Side-chain changes in a minibinder against UPF0102 protein DIW17_09350

The starting design was a 91-residue minibinder modeled against the bacterial UPF0102 protein DIW17_09350.

Target sequence: MQDDRKSLGKWGEEQSCSFLEADGYRILRRNYKCRIGEIDIIARKGEQLVFVEVKTRRTASYGRPGEAVNYRKQAKLTGTALYFLNDTGWKDVSCRFDVLEVKAQSDGTFLINHIEDAFQAATGKYYY

Starting design: PLRRYPIEVLPRGRRELAAIKRANDADEIQRAFETILRAIQSYLQRIGVRPPERFARLQPLRDGGALAALVYATEERVYIYGVAYLPPWPR

The predicted pose of the binder on its target:
């Protein structure tokens, strides 16, 4: 028997890439990994780089809408994005962190909730 | 009793759906779209609508791709402002 959890997650990431392309994004990287962490999708829309976390959920385990990316994940995503910028030589680029929630429904459909600008990076115009 | 949300397909969504039907198996696309509409209705009836929200609802197709409806839902009315065919990811 195939591992249905792995299949759902992979399908969700594939559909997320296709969804972003249909919504005007250009996919630059998938499953980017470095020593700091990993980013599911790195995309571009116009002049802006967008770092995307894909969250796949089954209906039974998801009871609270609007759950934010926790601070540990935010820090890891921020560090990984900075590593990417340094490694690829990007400079003076506008960046954004998004979340795509992909939720399988009992009726066989899927819900994608695209949360633009889900959190601010620790640098830049972030105030504290 | 269950609340029924009026669903309006906006002109962009109507044009996109028509184009997708012309380029694919029109009957499959139509059935997938009707499934999406029923799914949106059932979802909103079960959990209710809070502040206005945008999301996509996807129905898998036989070719491994999906039909997606781009949804803007409010407390009074649901808008389908776009429809997209998501092709299967290359292997």
């Amino acid at each position: 028997m195939q591992d249905d959890r792995k299949s759902l997650g992979k399908w969700g990431e594939e559909q997320s890439c296709s969804f972003l392309e249909a919504d005007g994004y250009r996919i630059l990287r998938r499953n980017y990994k470095c020593r700091i962490g990993e980013i599911d999708i790195i995309a571009r829309k116009g002049e802006q780089l967008v770092f995307v976390e894909v969250k796949t959920r089954r209906t039974a385990s998801y009871g609270r809408p609007g759950e934010a990316v926790n601070y540990r994940k935010q820090a890891k995503l921020t560090g990984t994005a900075l590593y990417f910028l340094n490694d690829t030589g990007w400079k003076d680029v506008s960046c954004r962190f998004d979340v795509l929630e992909v939720k399988a429904q009992s009726d066989g459909t899927f819900l994608i909730n695209h949360i633009e600008d889900a959190f601010q990076a620790a640098t830049g115009k972030y105030y504290y | 009793p269950l609340r029924r949300y009026p669903i309006e397909v906006l002109p962009r969504g109507r044009r996109e759906l028509a184009a997708i039907k012309r380029a694919n198996d029109a009957d499959e696309i139509q059935r997938a779209f009707e499934t999406i509409l029923r799914a949106i209705q059932s979802y909103l009836q079960r959990i209710g609508v809070r502040p206005p929200e945008r999301f996509a609802r996807l129905q898998p197709l036989r070719d491994g791709g999906a039909l997606a409806a781009l949804v803007y839902a409010t407390e009074e009315r649901v808008y389908i402002y776009g429809v997209a065919y998501l092709p299967p990811w290359p292997r």

All structures and binding outcomes here were predicted by computer rather than measured.

The binder's second strand paired with a target strand, with backbone hydrogen bonds from binder Ala56 to target Ile112 and from binder Leu58 to target Phe110. Binder Tyr43 and Phe55 rested on target Leu111. Along a neighboring target helix, binder Ala56 and Leu70 met Phe19, binder Leu86 met Ser18, and binder Trp89 met Glu14. Each mutant was made from, and compared with, the best design so far, called the reference.

1. The modeled interface after R57I was plausibly far more stable. On the binder's second strand, Arg57 had touched target Gln105, formed a salt bridge with Asp107 and hydrogen-bonded to Thr109. Isoleucine instead packed against target Thr109 and Leu111, and binder Ala39 also reached Thr109. A branched, strand-favoring hydrophobic residue probably suited this patch better than a flexible, charged one. This mutant became the reference.

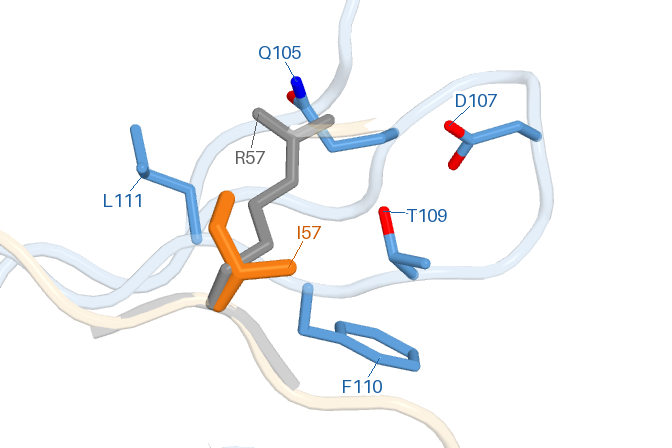
R57I, with the old side chain gray, the new one orange, and target Gln105, Asp107, Thr109 and Leu111 blue. Each close-up shows one of several predicted models, with close polar atoms joined by dashes; the text counts only contacts that most of the models share.

2. The modeled complex suggested that L58V left binding about the same. Valine kept the strand's backbone bond to target Phe110 and its contact with Ile112, but fell short of Gln15. That extra reach apparently mattered little. The reference kept Leu58.

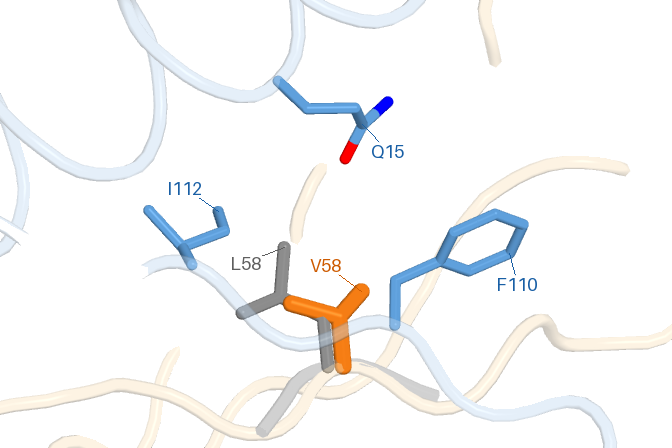
L58V beside target Gln15, Phe110 and Ile112.

3. The predicted verdict on W89Y was essentially unchanged binding. In a binder loop, Trp89 had lain against target Glu14 and Arg30, hydrogen-bonding to Glu14. Tyrosine covered the same residues and bonded to Arg30 instead, a seemingly even exchange that was not adopted.

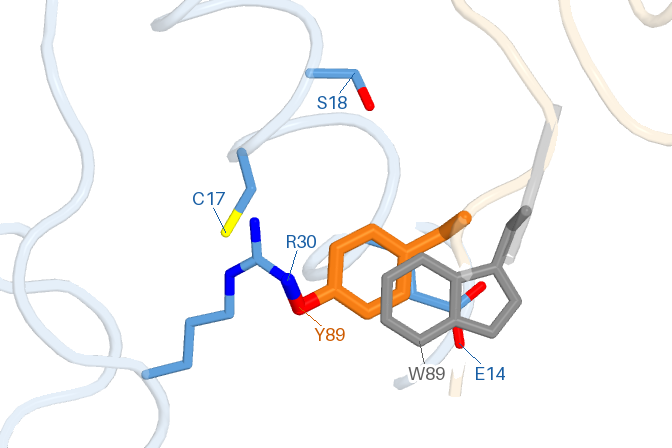
W89Y with target Glu14, Cys17, Ser18 and Arg30.

4. After R46N+R54Y, the computed interface was plausibly as stable as before. Asn46 removed a positive charge on the binder's second helix from near target Lys103, while binder position 54 still only grazed target Asn113. Small gains elsewhere, including binder Pro52 against target Asn113, came with the loss of binder Leu70's contact with target Phe19. Neither mutation was kept.

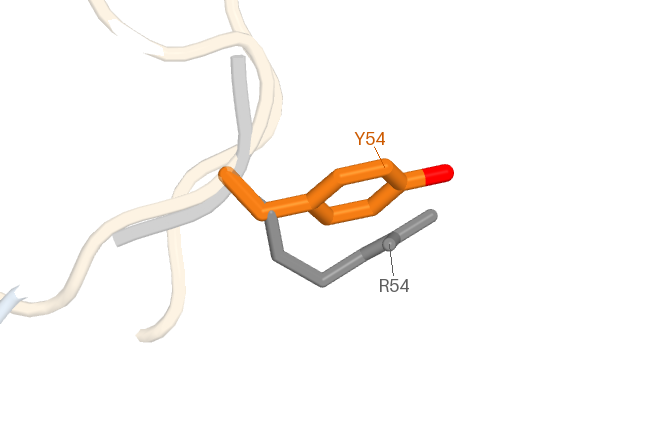
R54Y, with no target residue near enough to be drawn.

5. The model suggested that A56L greatly loosened binding. Leucine retained the strand's backbone bond to target Ile112 and its contact with Phe19, and added packing against Ile112. These contacts alone did not explain the loss, though a larger side chain may have crowded a site that fitted alanine. Ala56 stayed.

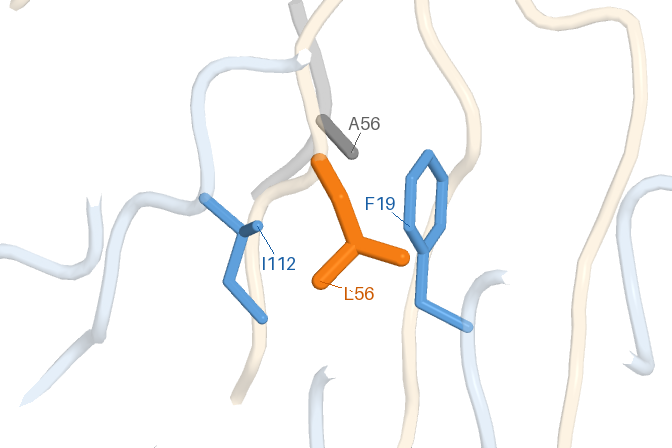
A56L next to target Phe19 and Ile112.

6. For W89R, the computed verdict was little change in binding. Arginine gave up the loop's contacts with target Glu14 and Arg30 and found no lasting partner, which suggested that the tryptophan contributed little despite its size. The reference stood.

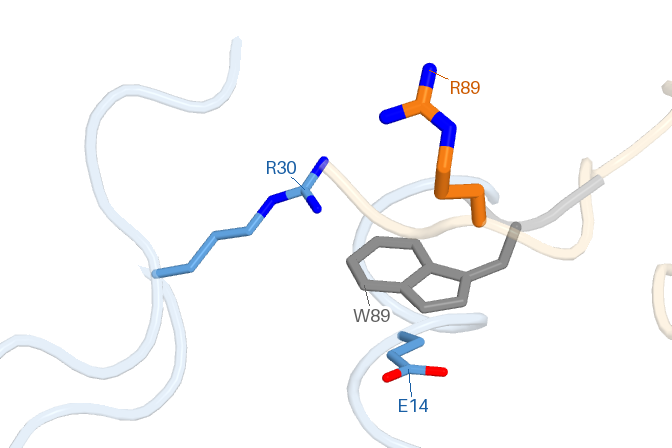
W89R near target Glu14 and Arg30.

7. The predicted interface after L58D was plausibly much less stable. Aspartate preserved the backbone bond to target Phe110 but lost the packing against Gln15 and Ile112. Since valine had given up Gln15 harmlessly, the likelier causes were the missing hydrophobic contact with Ile112 and the cost of putting a charge in a nonpolar site. The mutant was dropped.

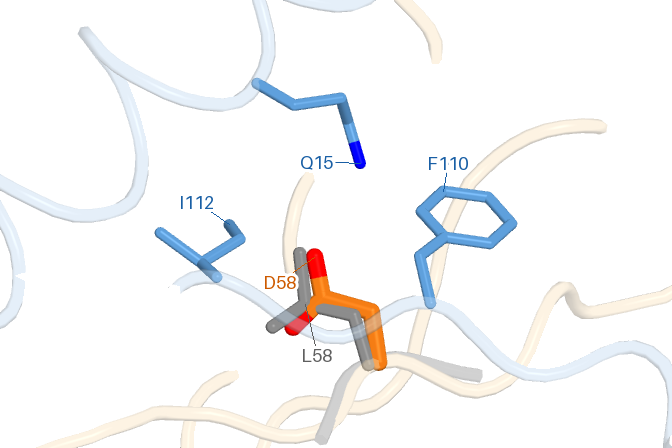
L58D with target Gln15, Phe110 and Ile112.

8. The modeled complex suggested that K21L+L70R tightened binding. On the binder's third strand, Arg70 still lay against target Phe19, but also hydrogen-bonded to its backbone and reached the acidic Asp23. Binder Gly64 and Pro87 gained backbone hydrogen bonds to target Gln15 and Ser18, respectively, and binder Ala66 met target Trp11. Position 21, in the binder's first helix, had no lasting target contact before or after. Arg70 was thus the likelier contributor, although this mutant could not separate the two. Both mutations entered the reference.

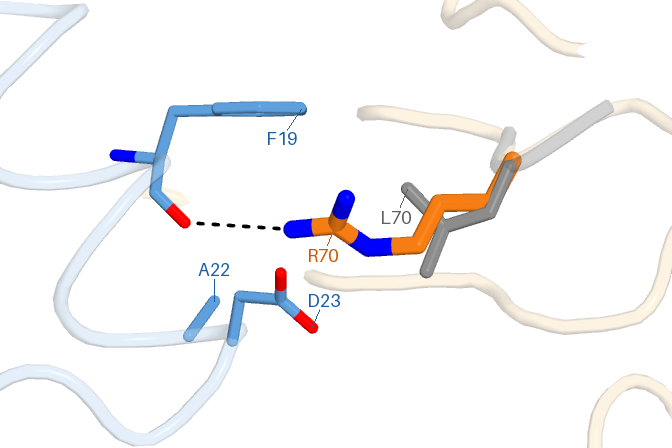
L70R beside target Phe19, Ala22 and Asp23.

9. The verdict on Y43F was no real change in predicted binding. Phenylalanine, on the binder's second helix, stayed against target Leu111 and also touched Tyr62. The hydroxyl appeared dispensable, but removing it brought no clear benefit, so Tyr43 remained.

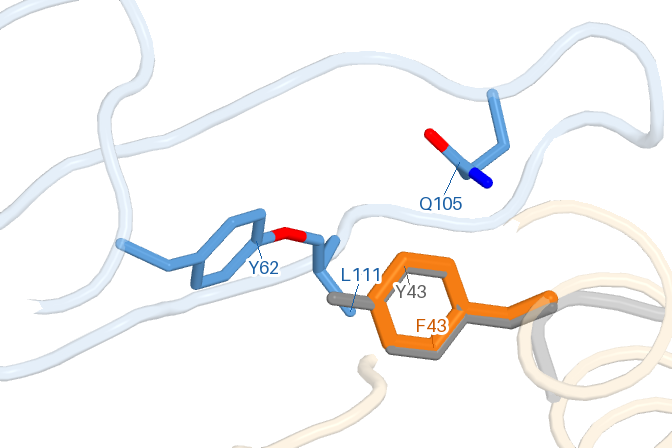
Y43F among target Tyr62, Gln105 and Leu111.

10. With R46N alone, the modeled interface was plausibly about as stable as the reference's. Binder Arg46 had only brushed target Gln105, and asparagine made no persistent contact, so there was probably little to lose. The mutation was not retained.

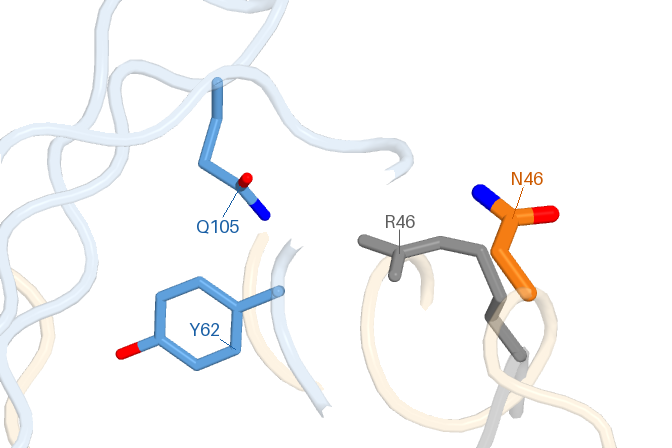
R46N near target Tyr62 and Gln105.

11. The predicted complex indicated that L86Q loosened binding. On the binder's fourth strand, glutamine kept leucine's contacts with target Ser18 and Phe19 and added hydrogen bonding to Gln15, which binder Leu58 now touched too. However, the backbone bonds from binder Gly64 and Pro87 disappeared, as did binder Arg70's contact with target Asp23. The new polar group may have disturbed more than it supplied. Leu86 was kept.

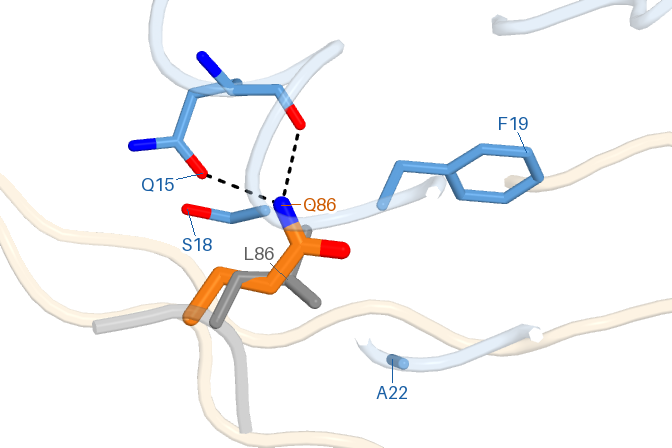
L86Q with target Gln15, Ser18, Phe19 and Ala22.

12. The predicted verdict on W89R, now in the updated reference, was roughly unchanged binding. Tryptophan had rested on target Glu14, Cys17 and Arg30. Arginine kept Glu14 and formed a salt bridge with target Glu21, but sat near the like charge of Arg30, perhaps offsetting the attraction. Trp89 stayed.

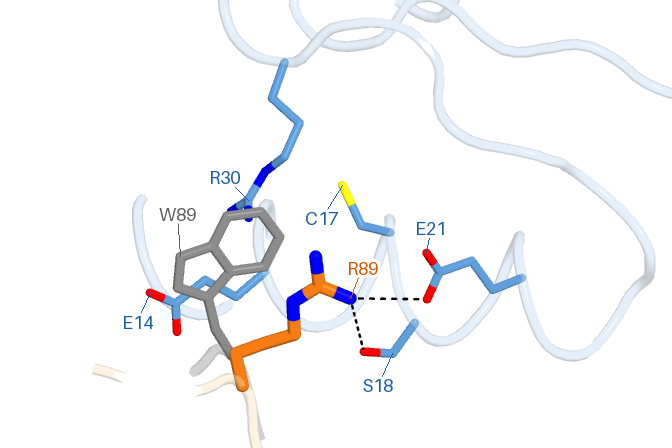
W89R amid target Glu14, Cys17, Glu21 and Arg30.

13. The computed interface after R70H was plausibly less stable. Histidine still touched target Phe19 but lost both the bond to its backbone and the contact with Asp23. This single change supported a role for binder Arg70, probably through its reach and its charged, hydrogen-donating tip. The reference kept arginine.

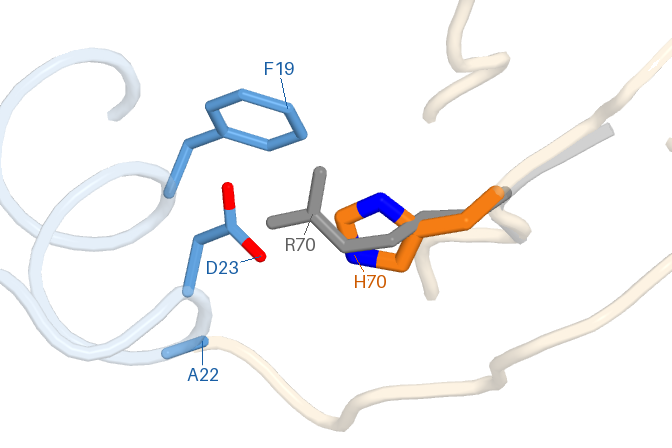
R70H beside target Phe19, Ala22 and Asp23.

14. The model suggested that A56V+A84L weakened binding. Val56 preserved alanine's contacts with target Phe19 and Ile112, and position 84, on the binder's fourth strand, still only skimmed target Ala22. Binder Leu58 gained target Gln15, but binder Arg70 stopped packing against Phe19 and Asp23, and binder Gln59 left Thr109. Crowding at position 56 would fit the A56L result, though neither mutation was tested alone. Both were discarded.

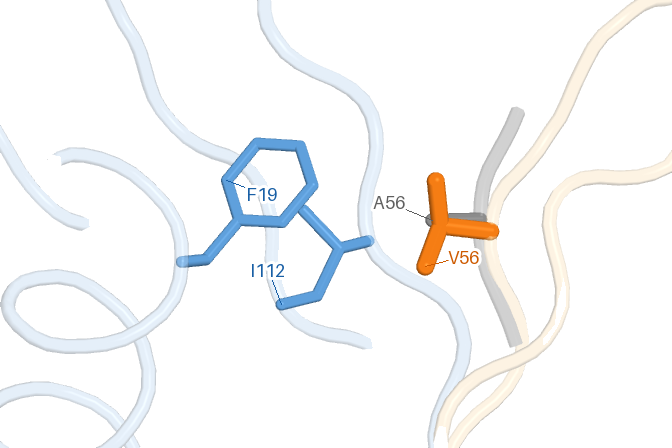
A56V next to target Phe19 and Ile112.

15. The verdict on E53I+F55N was sharply reduced predicted binding. On the binder's second strand, Glu53 had merely grazed target Asn113, and isoleucine held no contact. Phe55 had covered target Leu111, whereas asparagine only brushed Leu111, Ile112 and Asn113. Losing that aromatic cover seemed the likelier cause, although E53I may have contributed. A new contact between binder Ile47 and target Tyr62 did not compensate, and the reference stood.

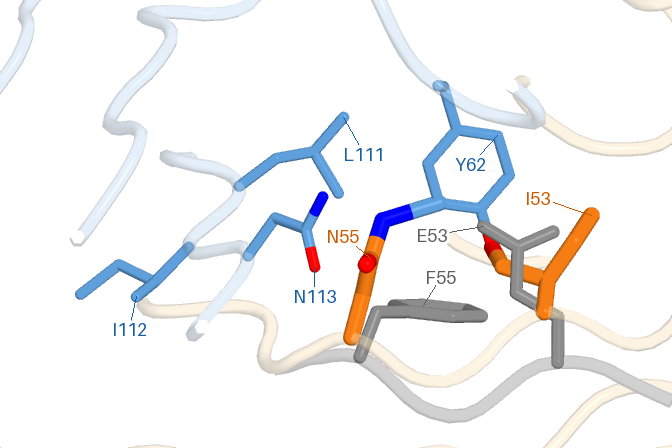
E53I+F55N with target Tyr62, Leu111, Ile112 and Asn113.

16. After R46H+E53Q, the modeled interface was plausibly as stable as before. Binder His46 settled against target Tyr62, Gln53 lost glutamate's faint touch on target Asn113, and binder Ala66 parted from target Trp11. These shifts apparently amounted to little, and neither mutation was carried forward.

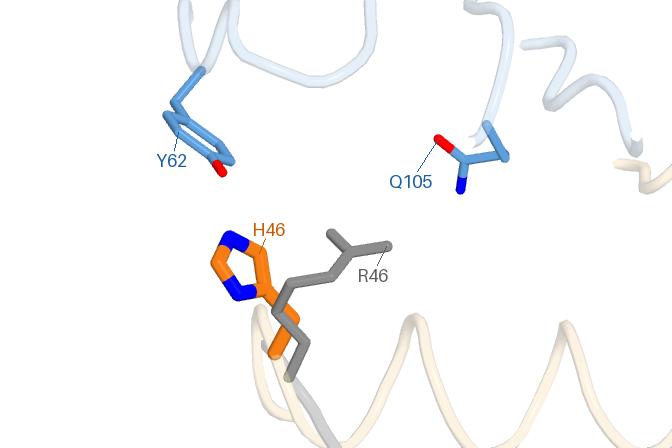
R46H near target Tyr62 and Gln105.

The best design overall was mutant 8, carrying K21L+R57I+L70R. It was predicted to bind far better than the starting design, and its interface was modeled with confidence.

Final design: PLRRYPIEVLPRGRRELAAILRANDADEIQRAFETILRAIQSYLQRIGVRPPERFAILQPLRDGGALAARVYATEERVYIYGVAYLPPWPR

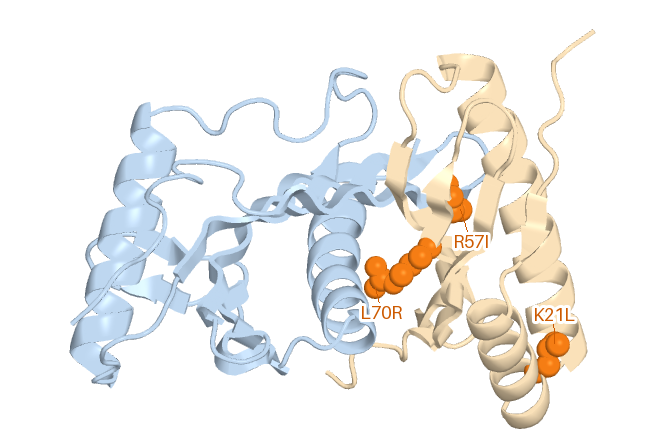
The final complex, with the target pale blue, the binder pale orange, and the side chains changed by K21L+R57I+L70R as orange spheres.

The predictions favored a binder strand paired with the backbone of target Phe110 and Ile112 and lined with nonpolar side chains. On that strand, Ile57 gave the largest gain, packing against target Thr109 and Leu111 in place of a salt bridge and a hydrogen bond. Binder position 56 did best as a small alanine against target Phe19, position 58 accepted leucine or valine against target Ile112, and Phe55 probably mattered as cover for target Leu111.

Along the target helix, the predictions favored a long, positive Arg70 on the binder, reaching target Asp23 and the Phe19 backbone, and a hydrophobic Leu86 against target Ser18 and Phe19. Binder positions 43, 46, 54 and 89 tolerated the changes tried without clear gain, and the value of Leu21 was never isolated. The changes to avoid were extra bulk at binder position 56, aspartate at 58, histidine in place of Arg70, glutamine at 86 and, probably, a small polar residue at 55.